# Tuning an antibody against ferrous iron transport protein A

The starting design is an antibody Fv whose heavy chain (HC) does most of the touching, with the light chain (LC) alongside. It sits across helices and strands of its target, ferrous iron transport protein A from Limisphaerales. All structures and binding effects here come from computation, not from measurements at the bench.

Target sequence: MRKKSHSVVRDLKECPHPDVCPLAHCLAGTSARIKRLSVTPDVAERLREMGVFEEQEVRLVLQGNNIICKVCNARVGISKRLAEHILVKPVNGAAKATD

Starting design: VH: DVQLQESGPSLVKPSQTLSLTCSVTGDSIELDFWSWIRKFPGNRLEYMGYVFKEDQTYYNPSLKSRISITRDTSKNQYYLDLNSVTTEDTATYYCANLMLEYWGQGTLVTVSA VL: DIVLTQSPATLSVTPGNSVSLSCRASQSISDALHWYQQKSHESPRLLIKYASERESGIPSRFRGRGRGTRFRLSINSVETEDFGMYFCQQSNSSNLTFGGGTKLEIK

In silico complex, binder last:
């Protein structure tokens, strides 16, 4: 574990892209825009079919072992592990959770 | 803590079906992709495929005529079936999540007459 | 399939010295290259994801670099617990593939 992890955005040592961070680390109640699906092409397509695609705005409804996001008028569930590979940018001052 | 554990027979006869179970504890399998990987003698690793919700799958093309990966969320388990095995299917079989961050301990399956 | 070629096949090193392991891809895989350690009688353990990002809990002596077709894993000041097999793995294609491995052994 890295020493310094007290920022609103993921610690520099844990987040090599400071303008984006994993969806898994966003706080419930925040909104974020999907920037990259860091998965295989086949898995990315299955995520897009669920509404989880580049530039889509999502609102984090629930965070735990599973992540529930609101996408337009629908709720989408994915595991926290999978959400580690969905890179997002906070919207309008949205904060991310750090462990 | 998420843990994965493979189970099934350690010896299978040629031409039969190799069937393995991965039991997952510490998290639900419902909303993730779950994989099988095997390691042959001589340290060669081969990705076999995954299963996702609604039985969506991906299979390694070299295996696609023989492989089936399924899941049962009520038991929090997923399964590998490999048909028509030969001695070349002798390997240590691992279950893992999609991005191969968590692995089971592995189970050696020997295919021998 | 994307072929990953690891070299050398075996590295003998005295604890305390540093080593570098190589992985070359048959085509560009951007940064979708991951490194695993597998000790005897254990399952693989993820060390580095996306070429350079250390997995949580991995000591800082492990460092990855590379992009495109050429990747390296460096281990500074090798410790006795580091001996074992090291594999690279790509996720740029849906058919994930692994390198043939480098065995790190005590000199």
């Amino acid at each position: 574990m890295r020493k310094k992890s007290h920022s609103v955005v993921r610690d520099l040592k844990e987040c090599p892209h400071p303008d984006v961070c994993p969806l898994a680390h966003c706080l419930a109640g925040t909104s974020a825009r999907i920037k990259r699906l860091s998965v295989t092409p086949d898995v990315a397509e299955r995520l897009r079919e669920m509404g989880v695609f580049e530039e889509q705005e999502v609102r984090l409804v629930l965070q735990g072992n599973n992540i529930i996001c609101k996408v337009c008028n629908a709720r989408v569930g994915i595991s926290k592990r999978l959400a580690e590979h969905i890179l997002v940018k906070p919207v309008n001052g949205a904060a991310k959770a750090t462990d | 803590d998420v843990q994965l554990q493979e189970s099934g027979p350690s010896l299978v006869k040629p031409s039969q079906t190799l069937s393995l179970t991965c039991s997952v504890t510490g998290d639900s399998i419902e909303l993730d992709f779950w994989s099988w990987i095997r390691k042959f003698p001589g340290n060669r690793l081969e990705y076999m495929g995954y299963v996702f919700k609604e039985d969506q799958t991906y299979y390694n093309p070299s295996l696609k005529s023989r492989i089936s990966i399924t899941r049962d969320t009520s038991k929090n388990q997923y399964y590998l079936d490999l048909n028509s095995v030969t001695t070349e299917d002798t390997a240590t079989y691992y279950c893992a999540n999609l991005m191969l961050e968590y692995w089971g301990q592995g189970t050696l399956v020997t295919v021998s007459a | 399939d994307i072929v990953l070629t690891q070299s050398p096949a075996t590295l003998s090193v005295t604890p305390g010295n540093s080593v570098s392991l190589s992985c070359r891809a048959s085509q560009s895989i951007s940064d979708a290259l991951h490194w695993y350690q597998q000790k005897s009688h254990e399952s693989p353990r993820l060390l580095i994801k996306y070429a350079s990002e250390r997995e949580s809990g991995i000591p800082s002596r492990f460092r990855g670099r590379g992009r495109g077709t050429r990747f390296r894993l460096s281990i500074n000041s090798v410790e006795t617990e580091d001996f074992g097999m090291y594999f690279c793995q790509q996720s740029n294609s849906s058919n994930l593939t692994f390198g043939g491995g480098t065995k790190l052994e005590i000199k």

Residues are numbered sequentially along each chain, with no antibody numbering scheme. Those marked HC or LC belong to the binder, and unmarked ones to the target.

In the first heavy-chain loop, HC Leu31 lies along a target strand, while HC Phe33 rests against the helical residues Val43, Arg46 and Leu82. The second loop gathers around Asp42, Arg46 and Met50, and the third reaches Val43, Arg81 and His85. LC Tyr50 and LC Ser94 add hydrogen bonds to the target's backbone.

## Trial 1: HC D32S and HC T57E

HC Asp32 sits against Ser79 and hydrogen-bonds to it, while HC Thr57 bonds to Arg46 through its backbone. Think of this pair as a predicted downgrade to binding.

Both hydrogen bonds survive, but the serine no longer nestles against Ser79. Nearby, HC Gln56 loses its bond to Arg46 and HC Lys53 leaves Met50. Either substitution could be loosening the fit.

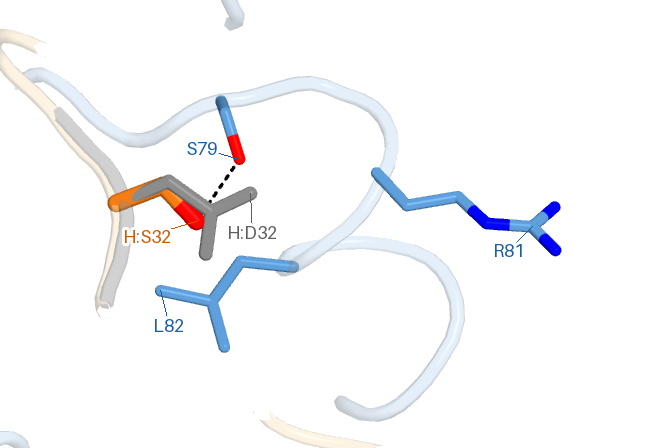
HC D32S near Ser79, Arg81 and Leu82, with the old side chain in gray, the new one in orange and target residues in blue. Dashes in these pictures mark polar contacts in a single prediction; the discussion ignores those that don't recur across predictions.

## Trial 2: LC N92L and LC S94G

LC Asn92 only grazes Pro41, and LC Ser94 hydrogen-bonds to the backbone of Asp42. Predicted affinity goes down, so the starting design stays.

The leucine remains peripheral, and the glycine just brushes Thr40 and Pro41. HC Asp27 and HC Asp32 gain salt bridges to Arg81, yet these do not compensate. Having no side chain to meet Asp42 may be part of the cost.

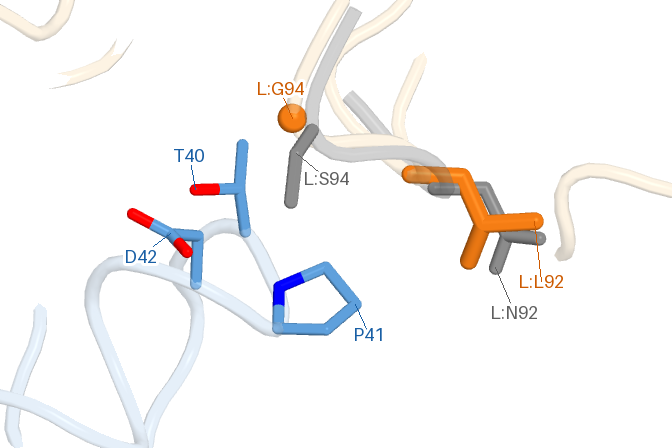
LC S94G and LC N92L with Thr40, Pro41 and Asp42.

## Trial 3: HC D32M and HC Q56W

HC Asp32 bonds to Ser79, and HC Gln56 both bonds to and lies against Arg46. When you put these substitutions into the binder, predicted affinity falls sharply.

No reliable bound arrangement emerges, so there are no new contacts to inspect. Both substitutions trade a polar partner for greasy bulk, and either might disrupt docking.

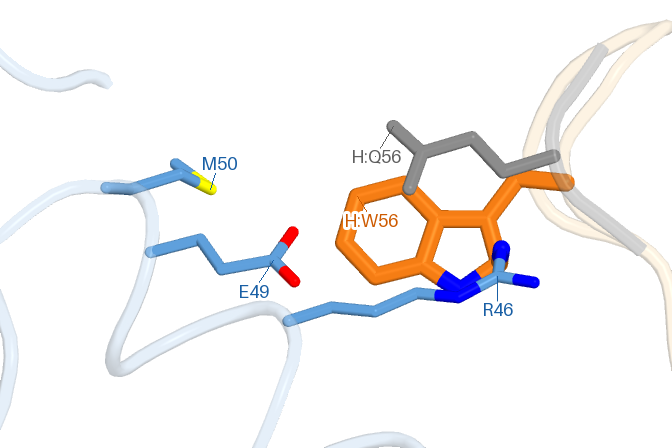
HC Q56W beside Arg46, Glu49 and Met50.

## Trial 4: HC L31D and HC K53V

HC Leu31 covers Asn66, Gly77 and Ile78 and pairs backbone to backbone with Ser79. HC Lys53 leans on Met50. The predicted outcome is a large loss of affinity.

The binder's placement becomes uncertain. Pressing a charge onto the patch that leucine covered is a plausible cause, although the valine may contribute.

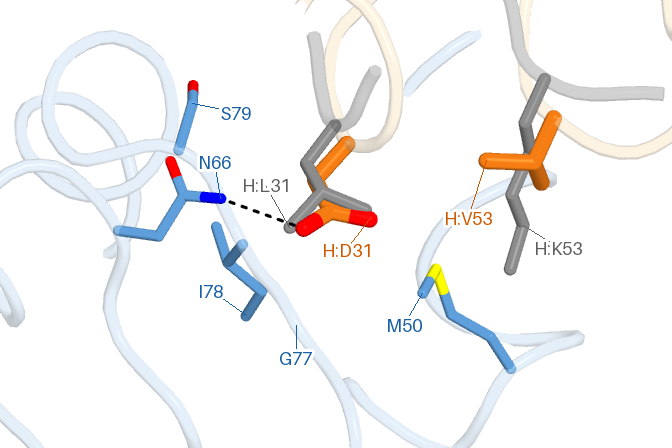
HC L31D and HC K53V with Met50, Asn66, Gly77, Ile78 and Ser79.

## Trial 5: HC L31I and LC S91L

HC Leu31 lies along the strand at Gly77 to Ser79, while LC Ser91 skims Val39, Thr40 and Pro41. These substitutions amount to a downgrade in modelled binding.

Isoleucine covers the same patch but loses the backbone bond to Ser79, and the light-chain leucine stays marginal. Salt bridges from HC Asp27 and HC Asp32 to Arg81 again appear without rescuing the design. Isoleucine branches close to the backbone, which may hinder pairing with the strand.

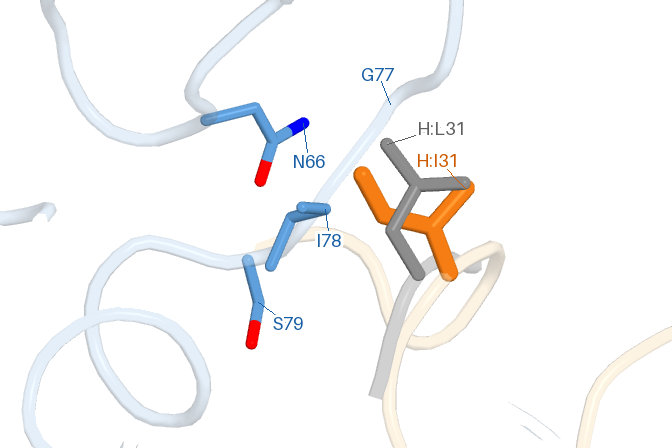
HC L31I against Asn66, Gly77, Ile78 and Ser79.

## Trial 6: HC D32W and LC L96S

HC Asp32 is tucked against Ser79, whereas LC Leu96 hardly reaches Thr40. Predicted affinity is far down.

The model finds no convincing way to dock this variant. Tryptophan is probably too large for the aspartate's spot, but the light-chain substitution cannot be excluded.

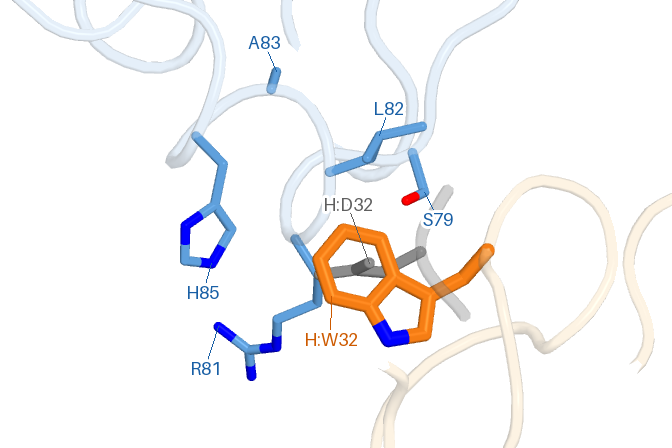
HC D32W among Ser79, Arg81, Leu82, Ala83 and His85.

## Trial 7: HC D32L

This time only HC Asp32, the partner of Ser79, changes. With leucine in its place, expected affinity drops steeply.

Again no dependable complex forms, and here a single substitution is responsible. Leucine branches much as aspartate does but has neither its charge nor its hydrogen-bonding oxygens. The site seems to need a compact polar group, which also fits the methionine and tryptophan results.

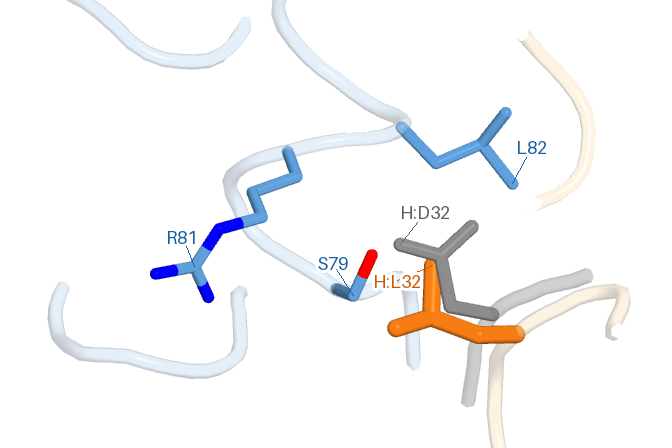
HC D32L near Ser79, Arg81 and Leu82.

## Trial 8: HC L98N and LC S93H

HC Leu98 rests on Val43, and LC Ser93 lies at the fringe of Thr40 and Pro41. The prediction is essentially no change in affinity, and the pair is not kept.

Asparagine makes only glancing contact with Val43, and histidine stays at the fringe. Perhaps HC Phe33 and HC Tyr50 already cover Val43 well enough.

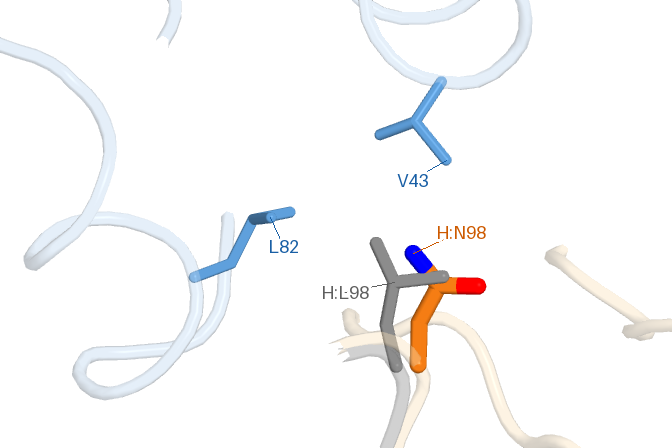
HC L98N with Val43 and Leu82.

## Trial 9: LC A32R and LC S94A

LC Ala32 has no consistent contact with the target, and LC Ser94 bonds to the backbone of Asp42. Think of these two as a predicted upgrade to binding. Both are carried forward in the best design so far.

The arginine hydrogen-bonds to the backbone of Leu37 and Val39, despite the like charge of nearby Arg36. The alanine gives up serine's bond but, unlike glycine, sits against Asp42. HC Asp27 also gains a salt bridge to Arg81, and LC Glu53 a bond to His17. Arginine's long reach toward backbone carbonyls is an appealing explanation, though the pair shares the credit.

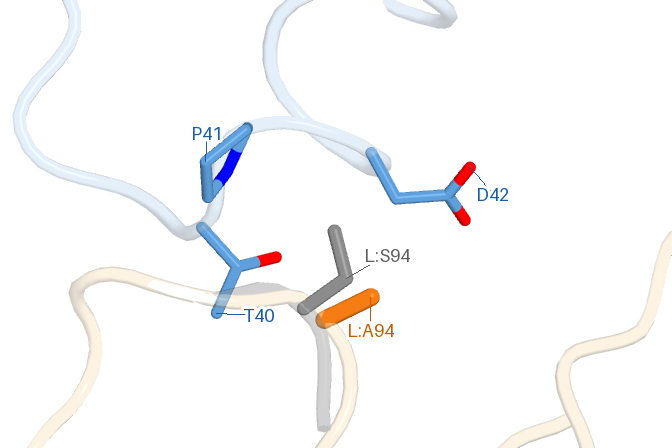
LC S94A beside Thr40, Pro41 and Asp42.

## Trial 10: HC Y102W and LC S93L

In the best design so far, HC Tyr102 lies against Arg81 and LC Ser93 skirts Thr40 and Pro41. Computed affinity goes down by a wide margin.

The new side chains touch the same residues as the old ones, so the contacts do not explain the loss.

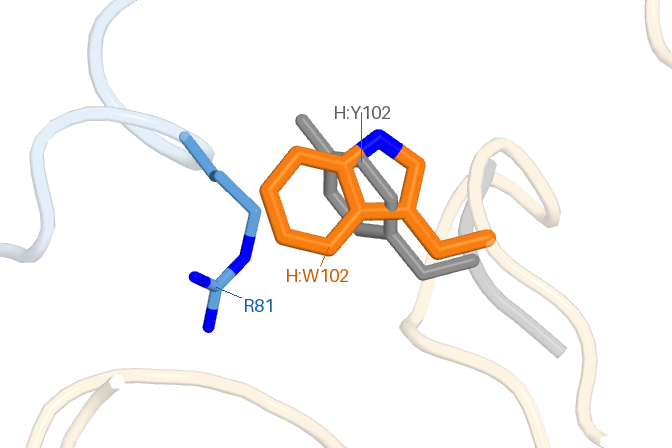
HC Y102W next to Arg81.

## Trial 11: HC Y102F and LC R32S

HC Tyr102 rests on Arg81, while LC Arg32 bonds to the backbone of Leu37 and Val39. When you make both substitutions, predicted affinity falls.

Phenylalanine keeps the contact with Arg81, but serine makes no lasting contact, and LC Tyr50 loses the hold it has acquired on His85. Serine is probably too short to reach the target's backbone, although the missing tyrosine hydroxyl could also matter.

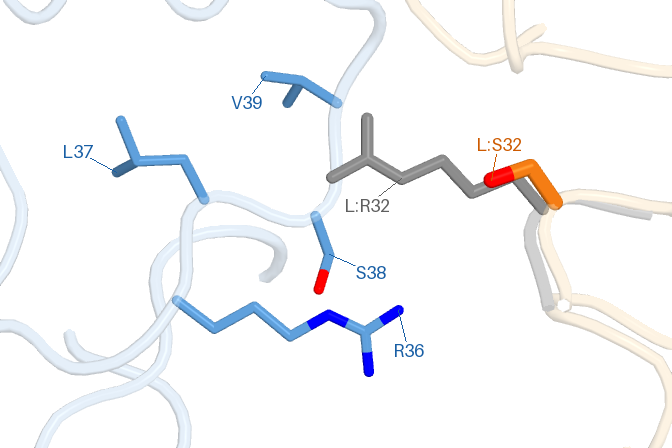
LC R32S with Arg36, Leu37, Ser38 and Val39.

## Trial 12: HC M99S

HC Met99 now touches both Val39 and His85. The predicted result of replacing it is a major loss of affinity.

Serine stays against His85 and even adds a hydrogen bond, but no longer reaches Val39. LC Arg32 loses its bond to Leu37, and LC Tyr50 stops resting on His85. Methionine's long nonpolar side chain seems to fill space and support its neighbours in a way that a new hydrogen bond cannot replace.

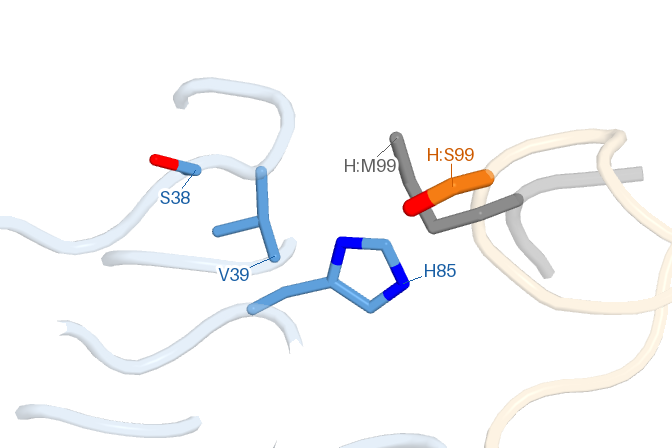
HC M99S near Ser38, Val39 and His85.

## Trial 13: HC K53Q and LC L96H

HC Lys53 by now only brushes Met50, as LC Leu96 does Thr40. The pair counts as an upgrade in modelled binding, and both substitutions join the best design so far.

The new residues remain just as peripheral. HC Tyr50 settles against Asp42, while LC Glu53 loses its bond to His17. These contacts offer no clear explanation, and neither substitution can be singled out.

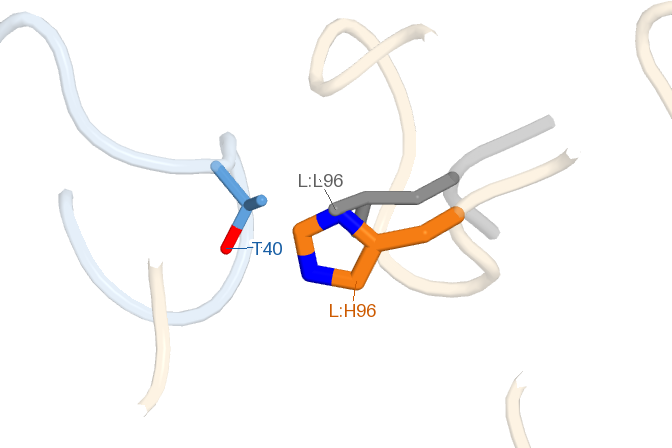
LC L96H near Thr40.

## Trial 14: HC D32E and HC E101Y

HC Asp32 bonds to Ser79 and now forms a salt bridge with Arg81, while HC Glu101 hydrogen-bonds to His85. Predicted affinity is sharply down.

No trustworthy docking remains. Glutamate keeps the charge but carries it farther out, perhaps too far for this site. Replacing the partner of His85 with a bulky ring could equally be responsible.

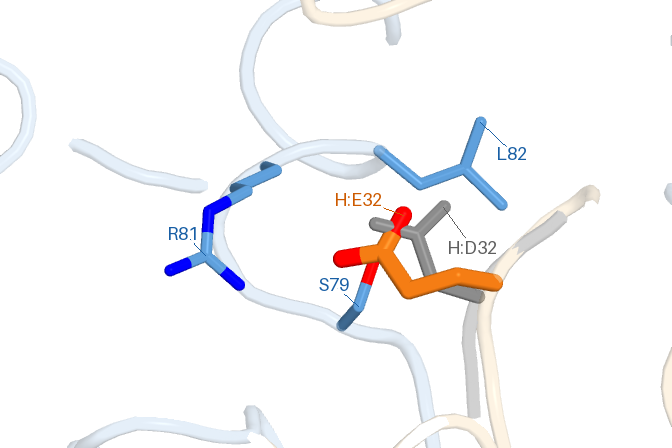
HC D32E with Ser79, Arg81 and Leu82.

## Trial 15: HC Y50R

HC Tyr50 hydrogen-bonds to Asp42 and lies against Asp42 and Val43. When you put arginine here, predicted affinity rises, and this becomes the best design so far.

The arginine forms a salt bridge with Asp42, bonds to Thr40 and still rests on Val43. HC Leu98 also picks up contact with Val39. Arginine likely suits the spot because its charged tip complements the aspartate while its hydrocarbon stem covers the valine.

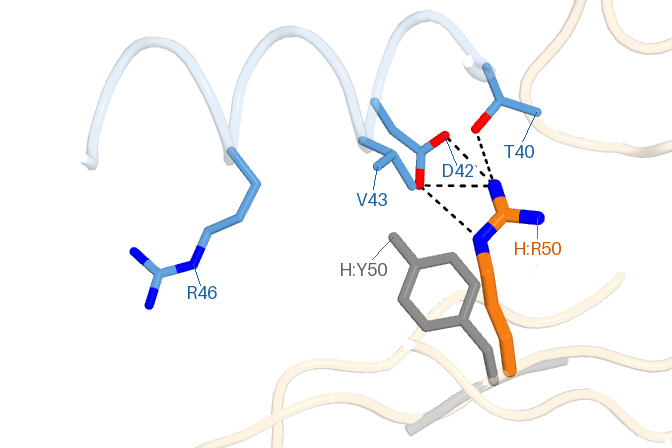
HC Y50R among Thr40, Asp42, Val43 and Arg46.

## Trial 16: HC G26S and LC N92Q

HC Gly26 is only just within reach of Asn65, and LC Asn92 of Pro41. Affinity is predicted to stay about the same, and neither substitution is retained.

Both positions stay on the rim, where modest polar changes probably matter little. HC Val2 and HC Asn97 come to touch Arg81 without evident benefit.

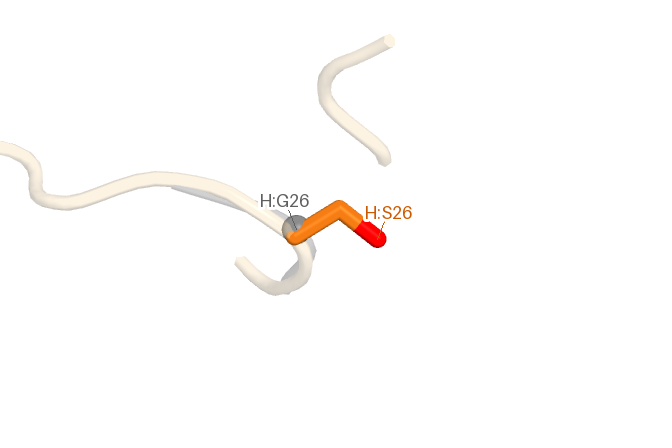
HC G26S, with no target residue close enough to be drawn.

## Trial 17: HC Y58D

HC Tyr58 makes only slight contact with Asp42. Think of this substitution as a severe downgrade to predicted binding.

The model can no longer place the binder with confidence. A new negative charge may repel Asp42 or compete for HC Arg50, or the tyrosine ring may be needed to support the binding loops.

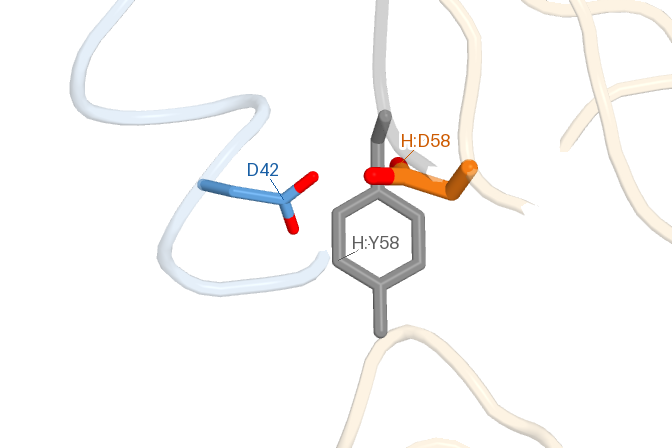
HC Y58D near Asp42.

## The resulting design

The best design overall comes from trial 15 and carries HC Y50R, HC K53Q, LC A32R, LC S94A and LC L96H. It is predicted to bind far better than the start, with a confidently modelled interface.

Final design: VH: DVQLQESGPSLVKPSQTLSLTCSVTGDSIELDFWSWIRKFPGNRLEYMGRVFQEDQTYYNPSLKSRISITRDTSKNQYYLDLNSVTTEDTATYYCANLMLEYWGQGTLVTVSA VL: DIVLTQSPATLSVTPGNSVSLSCRASQSISDRLHWYQQKSHESPRLLIKYASERESGIPSRFRGRGRGTRFRLSINSVETEDFGMYFCQQSNSANHTFGGGTKLEIK

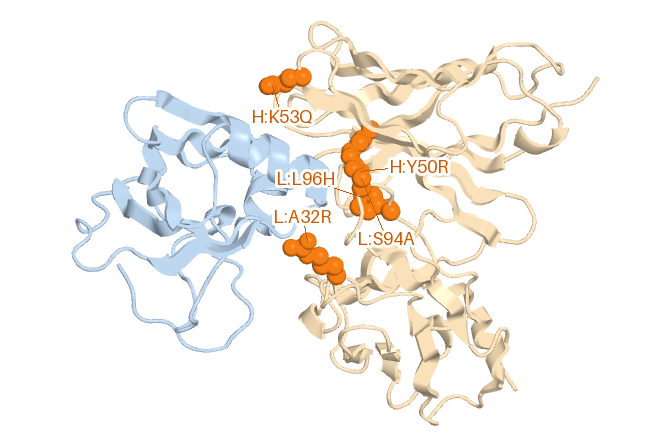
The whole final complex, with the target in pale blue, the binder in pale orange and side chains that differ from the start as orange spheres.

## What this target wants from a binder

The predictions favor a short, acidic aspartate at HC 32 beside Ser79 and Arg81, a long nonpolar methionine at HC 99 between Val39 and His85, and arginine at HC 50 facing Asp42. Single substitutions support each of these.

Paired substitutions suggest, less firmly, leucine at HC 31 along the strand, arginine at LC 32 reaching the backbone of Leu37 and Val39, and alanine at LC 94 against Asp42. They also favor leaving HC Gln56, HC Glu101 and HC Tyr102 in place. HC Phe33 and HC Phe52 provide aromatic cover over the helices, and LC Tyr50 meets Ser38 and His85, but none of these is varied.

The models argue against greasy or bulky residues at HC 32, shrinking HC 99 to serine, and putting aspartate at HC 58 or, probably, HC 31. An added salt bridge or hydrogen bond does not guarantee better predicted binding, and a residue that scarcely meets the target is not necessarily free to change.